Interviewer: How does the starting nanobody sit on its target, a bacterial YbjN domain-containing protein?

The target is: MVTREDIQSFIDRLDGMVQEVEEVQPGLWLIQTSESAEVVVHFNPSVVVLRVRVMEPPADESRRRELYRELLELNASDLVHGSYGLEGDHVVLTDALELESLDFSEFQASFDSILLALASHMGALAPYRER

The starting binder is: QVQLQESGGGLEQPGGSLRLSCATSGVSVSSLIIGWYRQAPGKQRELVATFRGERLIYYADFVEGRFTISRDNAKNTVYLQMNGLRPEDTAVYYCHALKFPDGSNRLDEYWGQGTQVTVSS

Structure prediction before any mutation:
């Protein structure tokens, strides 16, 4: 079973895009990236979760419905790892990795996939960022 | 802005129970990483339990299944049910929240005023 210390080691081994890492609670890391994305990594029983806040949904109900449809279509057709979802009042992109047998290459693949998805979906989501 | 108000502390005997409440205003509890820290005399604050997502809950190892965190979104309130209390659980219990910023701001952190839990030996 991968431990909190193992996840810290995985985070330490990330390179390229990582600018700053802070453990803001035991087992909760905030990673600042060069692409201006903030990746939150949190260690939980049986899983580690990588999460990025993508955007606040528009206030207009019709535009929110259009956004949610787009997100579901991206989940189904375009994401290799993780999925878009809602957490409170925000759209998030989340990937949950089971701790049993997790290795660095799997952790790195998840981290890189999240950053790639944010960059490649920027155009598709831009119309919904206006209130 | 975001405000956290604890209640429910008190004096108990070993093996007893207490239920702590954290009433939250200024933001929906469902958008927060929110839970409980404690600080015993002469010790550093330590995380007890927290929601890390809508369905993800973290408990510190020392909880050993004795405490349960829950929330009521309609009341915008988080609870800590504390059973099987021990003298070492004596501490001030703080509601604690992290709010991820909108736009370019960093993570915001909020603390309540604390509520005293005392377990007599």
């Amino acid at each position: 079973m991968v431990t909190r210390e193992d996840i810290q080691s995985f985070i330490d081994r990330l390179d390229g895009m990582v600018q700053e890492v802070e453990e803001v609670q035991p087992g909760l890391w905030l990673i600042q990236t060069s692409e201006s994305a903030e990746v939150v990594v949190h260690f939980n029983p049986s899983v580690v979760v990588l999460r990025v806040r993508v955007m606040e949904p528009p206030a207009d109900e019709s535009r929110r419905r259009e956004l949610y449809r787009e997100l579901l279509e991206l989940n189904a057709s375009d994401l290799v790892h993780g999925s878009y979802g809602l957490e409170g009042d925000h759209v998030v992109l989340t990937d949950a990795l089971e701790l049993e047998s997790l290795d660095f290459s799997e952790f790195q693949a998840s981290f890189d996939s999240i950053l790639l998805a944010l960059a490649s979906h920027m155009g598709a989501l831009a119309p919904y960022r206006e209130r | 802005q975001v405000q956290l108000q604890e209640s429910g502390g008190g004096l108990e005997q070993p093996g007893g129970s207490l239920r702590l409440s954290c009433a939250t205003s200024g933001v929906s509890v469902s958008s927060l990483i929110i839970g409980w820290y404690r600080q015993a005399p002469g010790k550093q604050r330590e995380l007890v339990a927290t929601f890390r997502g809508e369905r993800l809950i973290y408990y510190a190892d020392f909880v050993e299944g004795r405490f349960t965190i829950s929330r009521d979104n309609a009341k915008n309130t988080v609870y800590l049910q504390m059973n099987g209390l021990r003298p070492e659980d004596t501490a001030v219990y703080y509601c604690h929240a992290l709010k991820f910023p909108d736009g370019s701001n960093r993570l915001d952190e909020y603390w309540g005023q604390g509520t005293q839990v005392t377990v007599s030996s």

Designer: It lies mostly across the target's strands. In CDR1, Ile33 rests on target Leu28. In CDR2, Arg52 hydrogen-bonds to the target and Leu56 meets target Val49. From CDR3, Phe100 covers target Val40 and Arg53, while Leu107 touches target Val24. Numbering is sequential along each chain, not by an antibody scheme. All structures and outcomes here are computed, with no experimental confirmation.

Interviewer: What happens with binder Phe100 to Ile?

Designer: It is a far poorer predicted binder. Phe100 lies against target Val40 and Arg53, and its backbone hydrogen-bonds to that arginine. The variant has no reliable pose, so I can only infer that a short, branched chain cannot replace the broad ring.

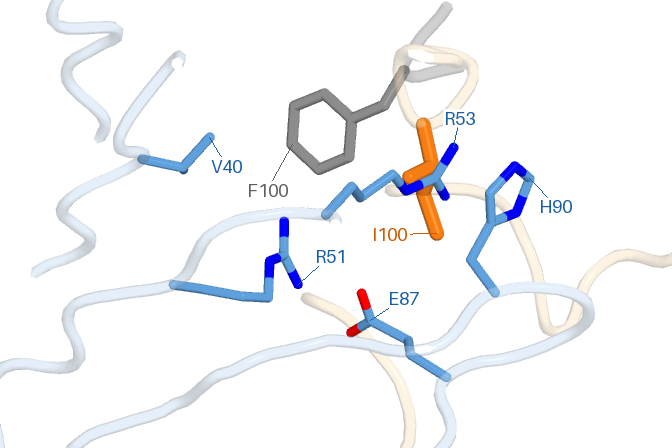
Phe100 to Ile laid onto the earlier pose, with the old side chain gray, the new one orange, and target residues including Val40 and Arg53 blue. Only one of the repeated predictions is pictured each time, with dashes for its possible hydrogen bonds; the text goes by what most predictions agree on, which may be fewer bonds.

Interviewer: And binder Leu107 to Lys?

Designer: That comes out far behind in the prediction. Leucine makes a nonpolar contact with target Val24, where a charge is probably unwelcome, though the variant cannot be placed with confidence.

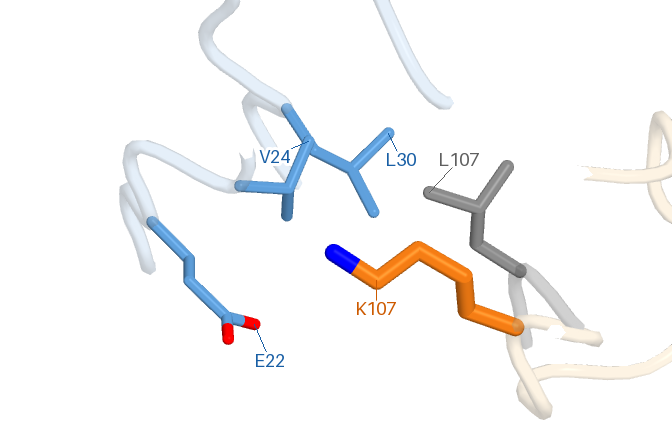
Leu107 to Lys laid onto the earlier pose, with target Glu22, Val24 and Leu30.

Interviewer: What about binder Arg52 to Gln?

Designer: It is less likely to bind, by the model. Arg52 hydrogen-bonds to target Gln25 and the backbones of Pro26 and Phe43, while leaning on His42. Glutamine is shorter and neutral, and may be unable to span those partners; its pose is uncertain.

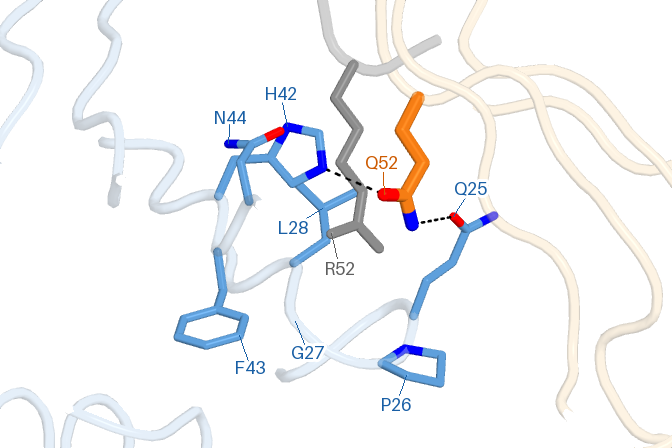
Arg52 to Gln, with target Gln25, Pro26, His42 and Phe43.

Interviewer: How does binder Leu107 to Trp fare?

Designer: It falls far behind in the prediction, so the start remains the working design. No dependable pose emerges, but the space leucine occupies beside target Val24 may be too tight for tryptophan.

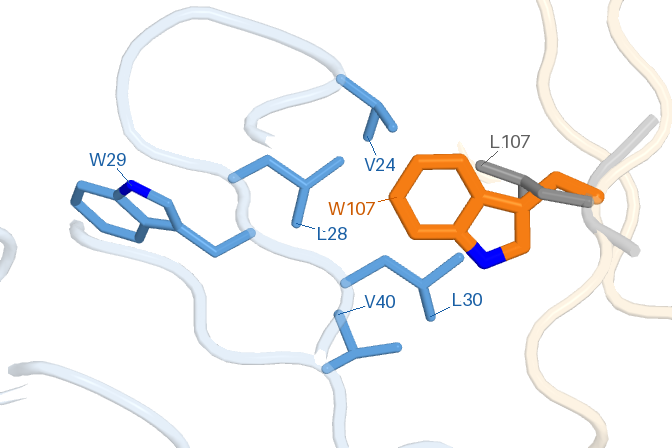
Leu107 to Trp laid onto the earlier pose, with target Val24, Leu28 and Leu30.

Interviewer: What does binder Leu56 to Phe do?

Designer: It gives a better predicted binder, which becomes the working design. Leucine reaches only target Val49, whereas the ring also covers His42, Asn44 and Val47. That wider packing seems to outweigh two losses elsewhere: binder Asp102's hydrogen bond to target His90, and binder Leu107's contact with target Val24.

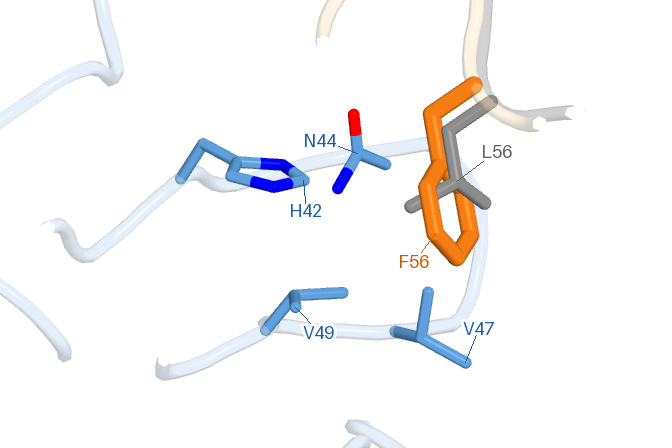
Leu56 to Phe, with target His42, Asn44, Val47 and Val49.

Interviewer: And taking that Phe56 to Asn?

Designer: The result is much less likely to bind, by the model, so Phe56 stays. Asparagine keeps target His42 and Asn44 but loses Val47 and Val49. Although binder Leu98 and Leu107 gain contact with target Val24, covering the valine pair with a nonpolar group appears to matter more.

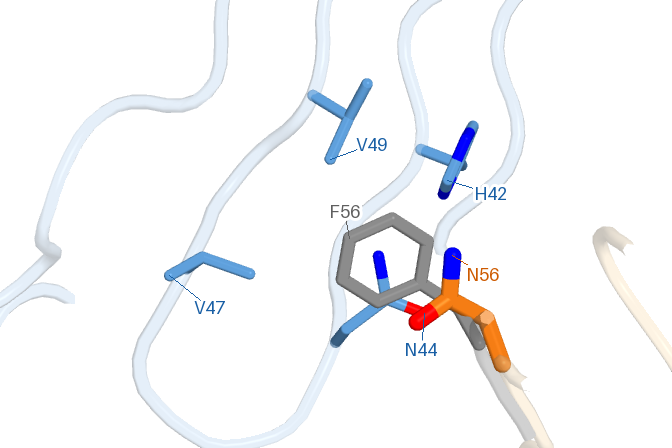
Phe56 to Asn, with target His42, Asn44, Val47 and Val49.

Interviewer: What about Arg106 to Tyr, in the binder's CDR3?

Designer: The prediction is about level, and the swap is not kept. Arginine rests against target Glu38, which tyrosine only grazes. Binder Asp102 gains a salt bridge with target Arg53, and binder Leu107 returns to target Val24, perhaps offsetting the loss.

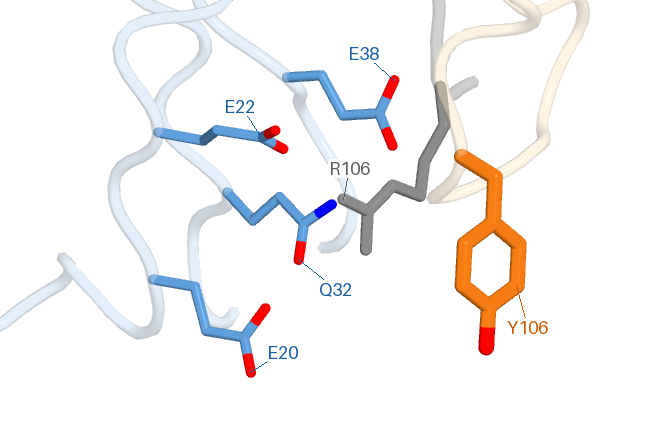
Arg106 to Tyr, with target Gln32 and Glu38.

Interviewer: How does the trial of binder Ile33 to Arg go?

Designer: It yields a far poorer predicted binder. Isoleucine makes a compact, nonpolar contact with target Leu28. A long, charged chain plausibly suits that spot badly, but there is no trustworthy pose to check.

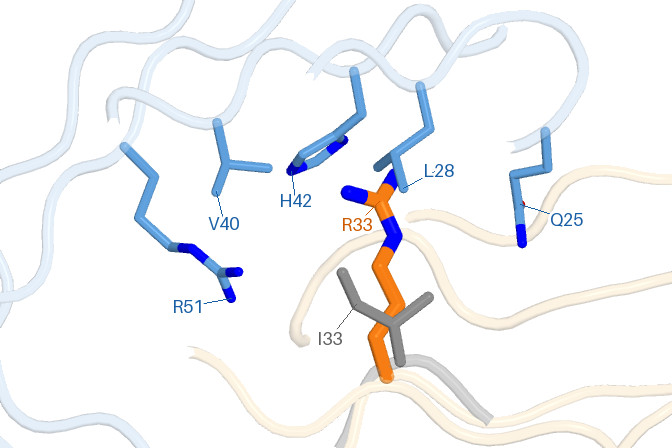
Ile33 to Arg laid onto the earlier pose, with target Leu28, His42 and Arg51.

Interviewer: And binder Arg52 to Tyr?

Designer: That lands far behind in the prediction. In the working design, Arg52 bonds to target Gln25 and the backbones of Pro26, Gly27 and Phe43, and lies against Leu28 and His42. The variant's placement is unresolved, but a lone hydroxyl probably cannot rebuild that network.

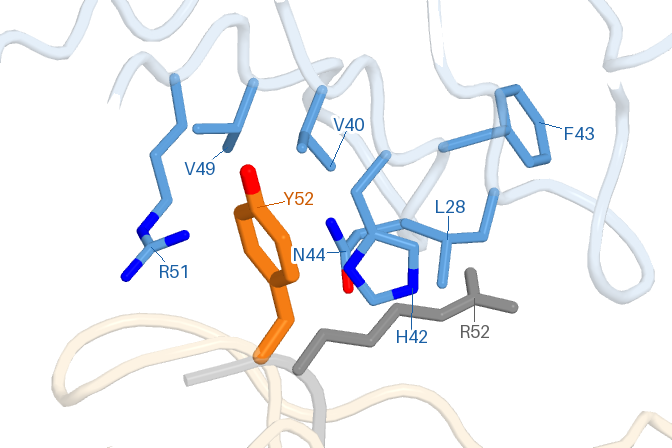
Arg52 to Tyr, with target Leu28, His42 and Phe43.

Interviewer: What about binder Arg52 to Trp?

Designer: It too is a far poorer predicted binder, with no settled pose. Together with glutamine and tyrosine, this suggests that neither polarity nor bulk replaces arginine's reach and its ability to donate hydrogen bonds in several directions.

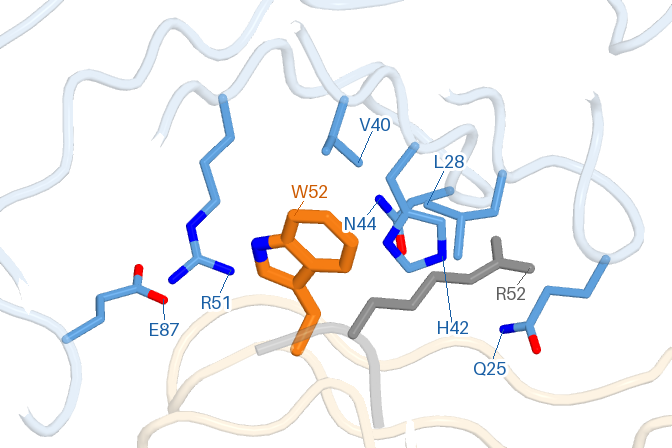
Arg52 to Trp, with target Gln25, Leu28 and His42.

Interviewer: What comes of Asn105 to Trp, in the binder's CDR3?

Designer: It is about as likely to bind, by the model, and Asn105 stays. Asparagine skims target Ser36, Ala37 and Glu38. Tryptophan lies on target Gln32 and bonds to Glu38 through its own backbone, while binder Leu107 regains target Val24. These contacts don't explain the lack of gain.

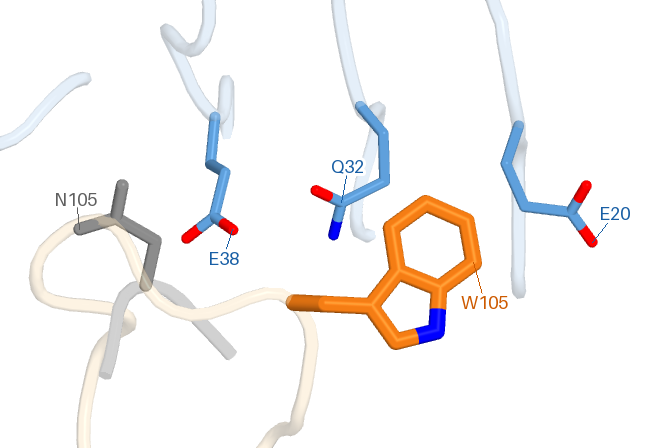
Asn105 to Trp, the old binder laid onto the new pose, with target Glu20, Gln32 and Glu38.

Interviewer: And binder Phe100 to Trp?

Designer: It comes out ahead in the prediction and joins Phe56 in the working design. Just before this swap, Phe100 rests only on target Arg53. Tryptophan instead meets target Val40, Arg51 and Glu87, and hydrogen-bonds to Glu87. Given the isoleucine result, a broad aromatic face seems to suit this site, and the ring NH may help.

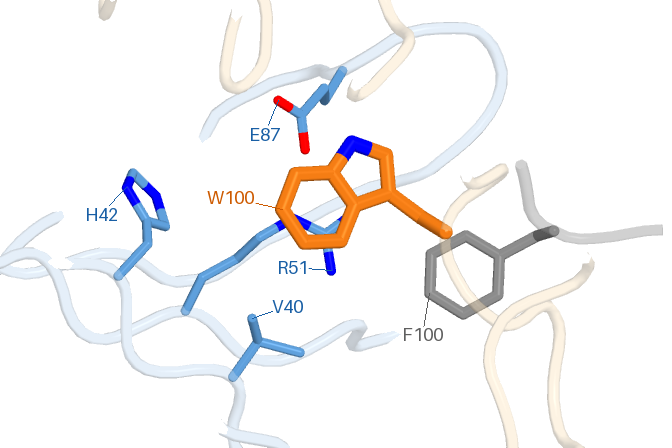
Phe100 to Trp, the old binder laid onto the new pose, with target Val40, Arg51 and Glu87.

Interviewer: How about Tyr58 to Ile, in the binder's CDR2?

Designer: The prediction hardly moves, so Tyr58 remains. Tyrosine brushes target Pro26 and Phe43, while isoleucine settles on Asn44. Binder Trp100 and Leu107 gain contacts with target Arg53 and Leu30, respectively, but binder Asp102 nears the similarly charged target Glu56. These effects may cancel.

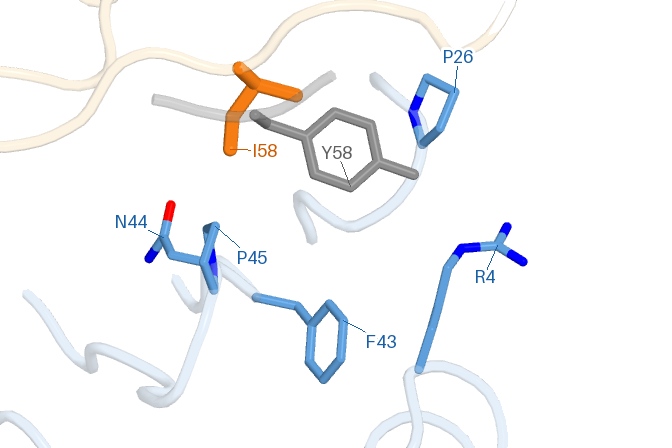
Tyr58 to Ile, with target Pro26, Phe43 and Asn44.

Interviewer: What does Thr50 to Ile do, in the same binder loop?

Designer: It makes a poorer predicted binder and is dropped. Threonine scarcely reaches target Gln25, whereas isoleucine presses against it. More contact doesn't explain a loss, though a larger nonpolar group may crowd this polar residue.

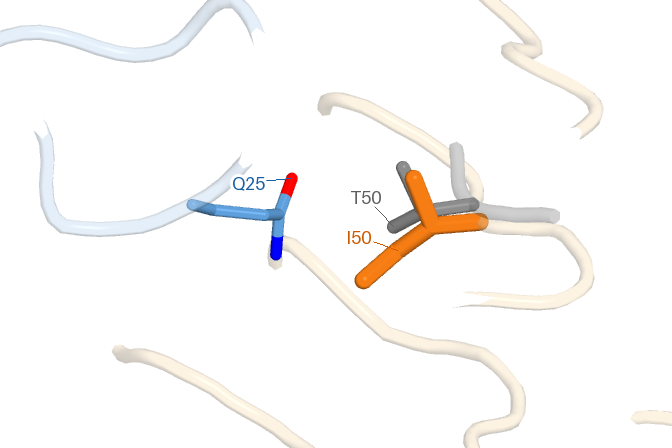
Thr50 to Ile, with target Gln25.

Interviewer: And binder Leu107 to Val?

Designer: That is more likely to bind, by the model, and is kept. By now leucine only grazes target Val24, Leu28 and Leu30. Valine sits against Leu30, and its backbone hydrogen-bonds to target Glu38. A small nonpolar chain may let the loop settle closer, which fits the lysine and tryptophan results, although those swaps are on the starting design.

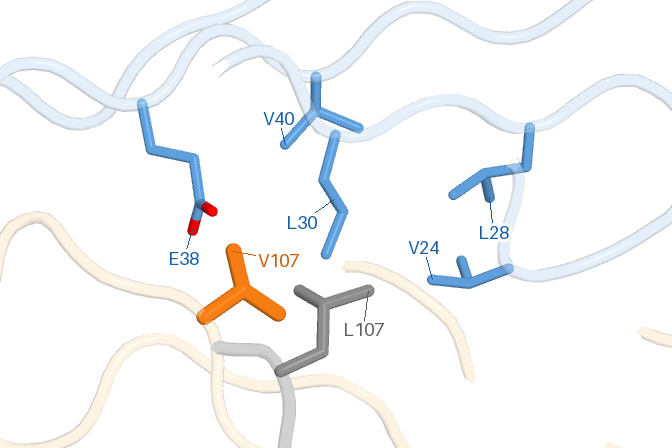
Leu107 to Val, with target Val24, Leu28, Leu30 and Glu38.

Interviewer: Which design is best overall?

Designer: The one carrying Leu56 to Phe, Phe100 to Trp and Leu107 to Val. It is a far better predicted binder than the start, with moderate confidence in the modelled interface.

Its sequence is: QVQLQESGGGLEQPGGSLRLSCATSGVSVSSLIIGWYRQAPGKQRELVATFRGERFIYYADFVEGRFTISRDNAKNTVYLQMNGLRPEDTAVYYCHALKWPDGSNRVDEYWGQGTQVTVSS

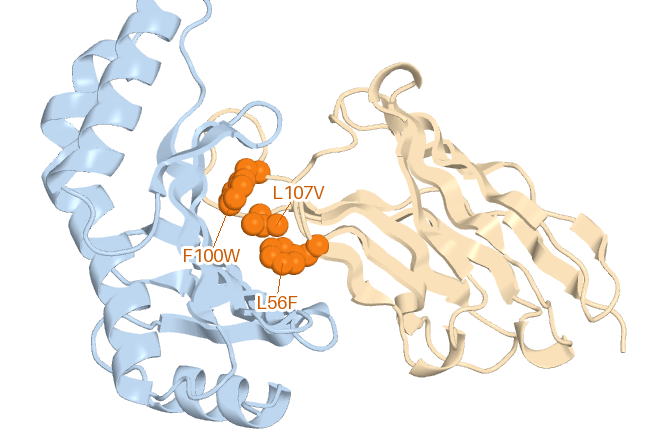
The final complex, with the target pale blue, the binder pale orange, and side chains that differ from the start as orange spheres.

Interviewer: So what does this target want from a binder?

Designer: The predictions favor arginine at binder position 52, bonding to target Gln25 and nearby backbone, and phenylalanine at 56, covering target His42, Asn44, Val47 and Val49. At binder position 100 they favor tryptophan, which ends up against target Arg51, Val52, Arg53, His90 and Val92. Its bond to Glu87 does not persist, so ring area may be what counts. They also favor compact nonpolar chains, with binder Ile33 on target Leu28 and binder Val107 on target Leu30.

On the binder, they argue against replacing Arg52, putting a positive charge at 33 or 107, or adding bulk at 50 or 107, and against asparagine at 56 and isoleucine at 100. The swaps tried at 58, 105 and 106 make little predicted difference.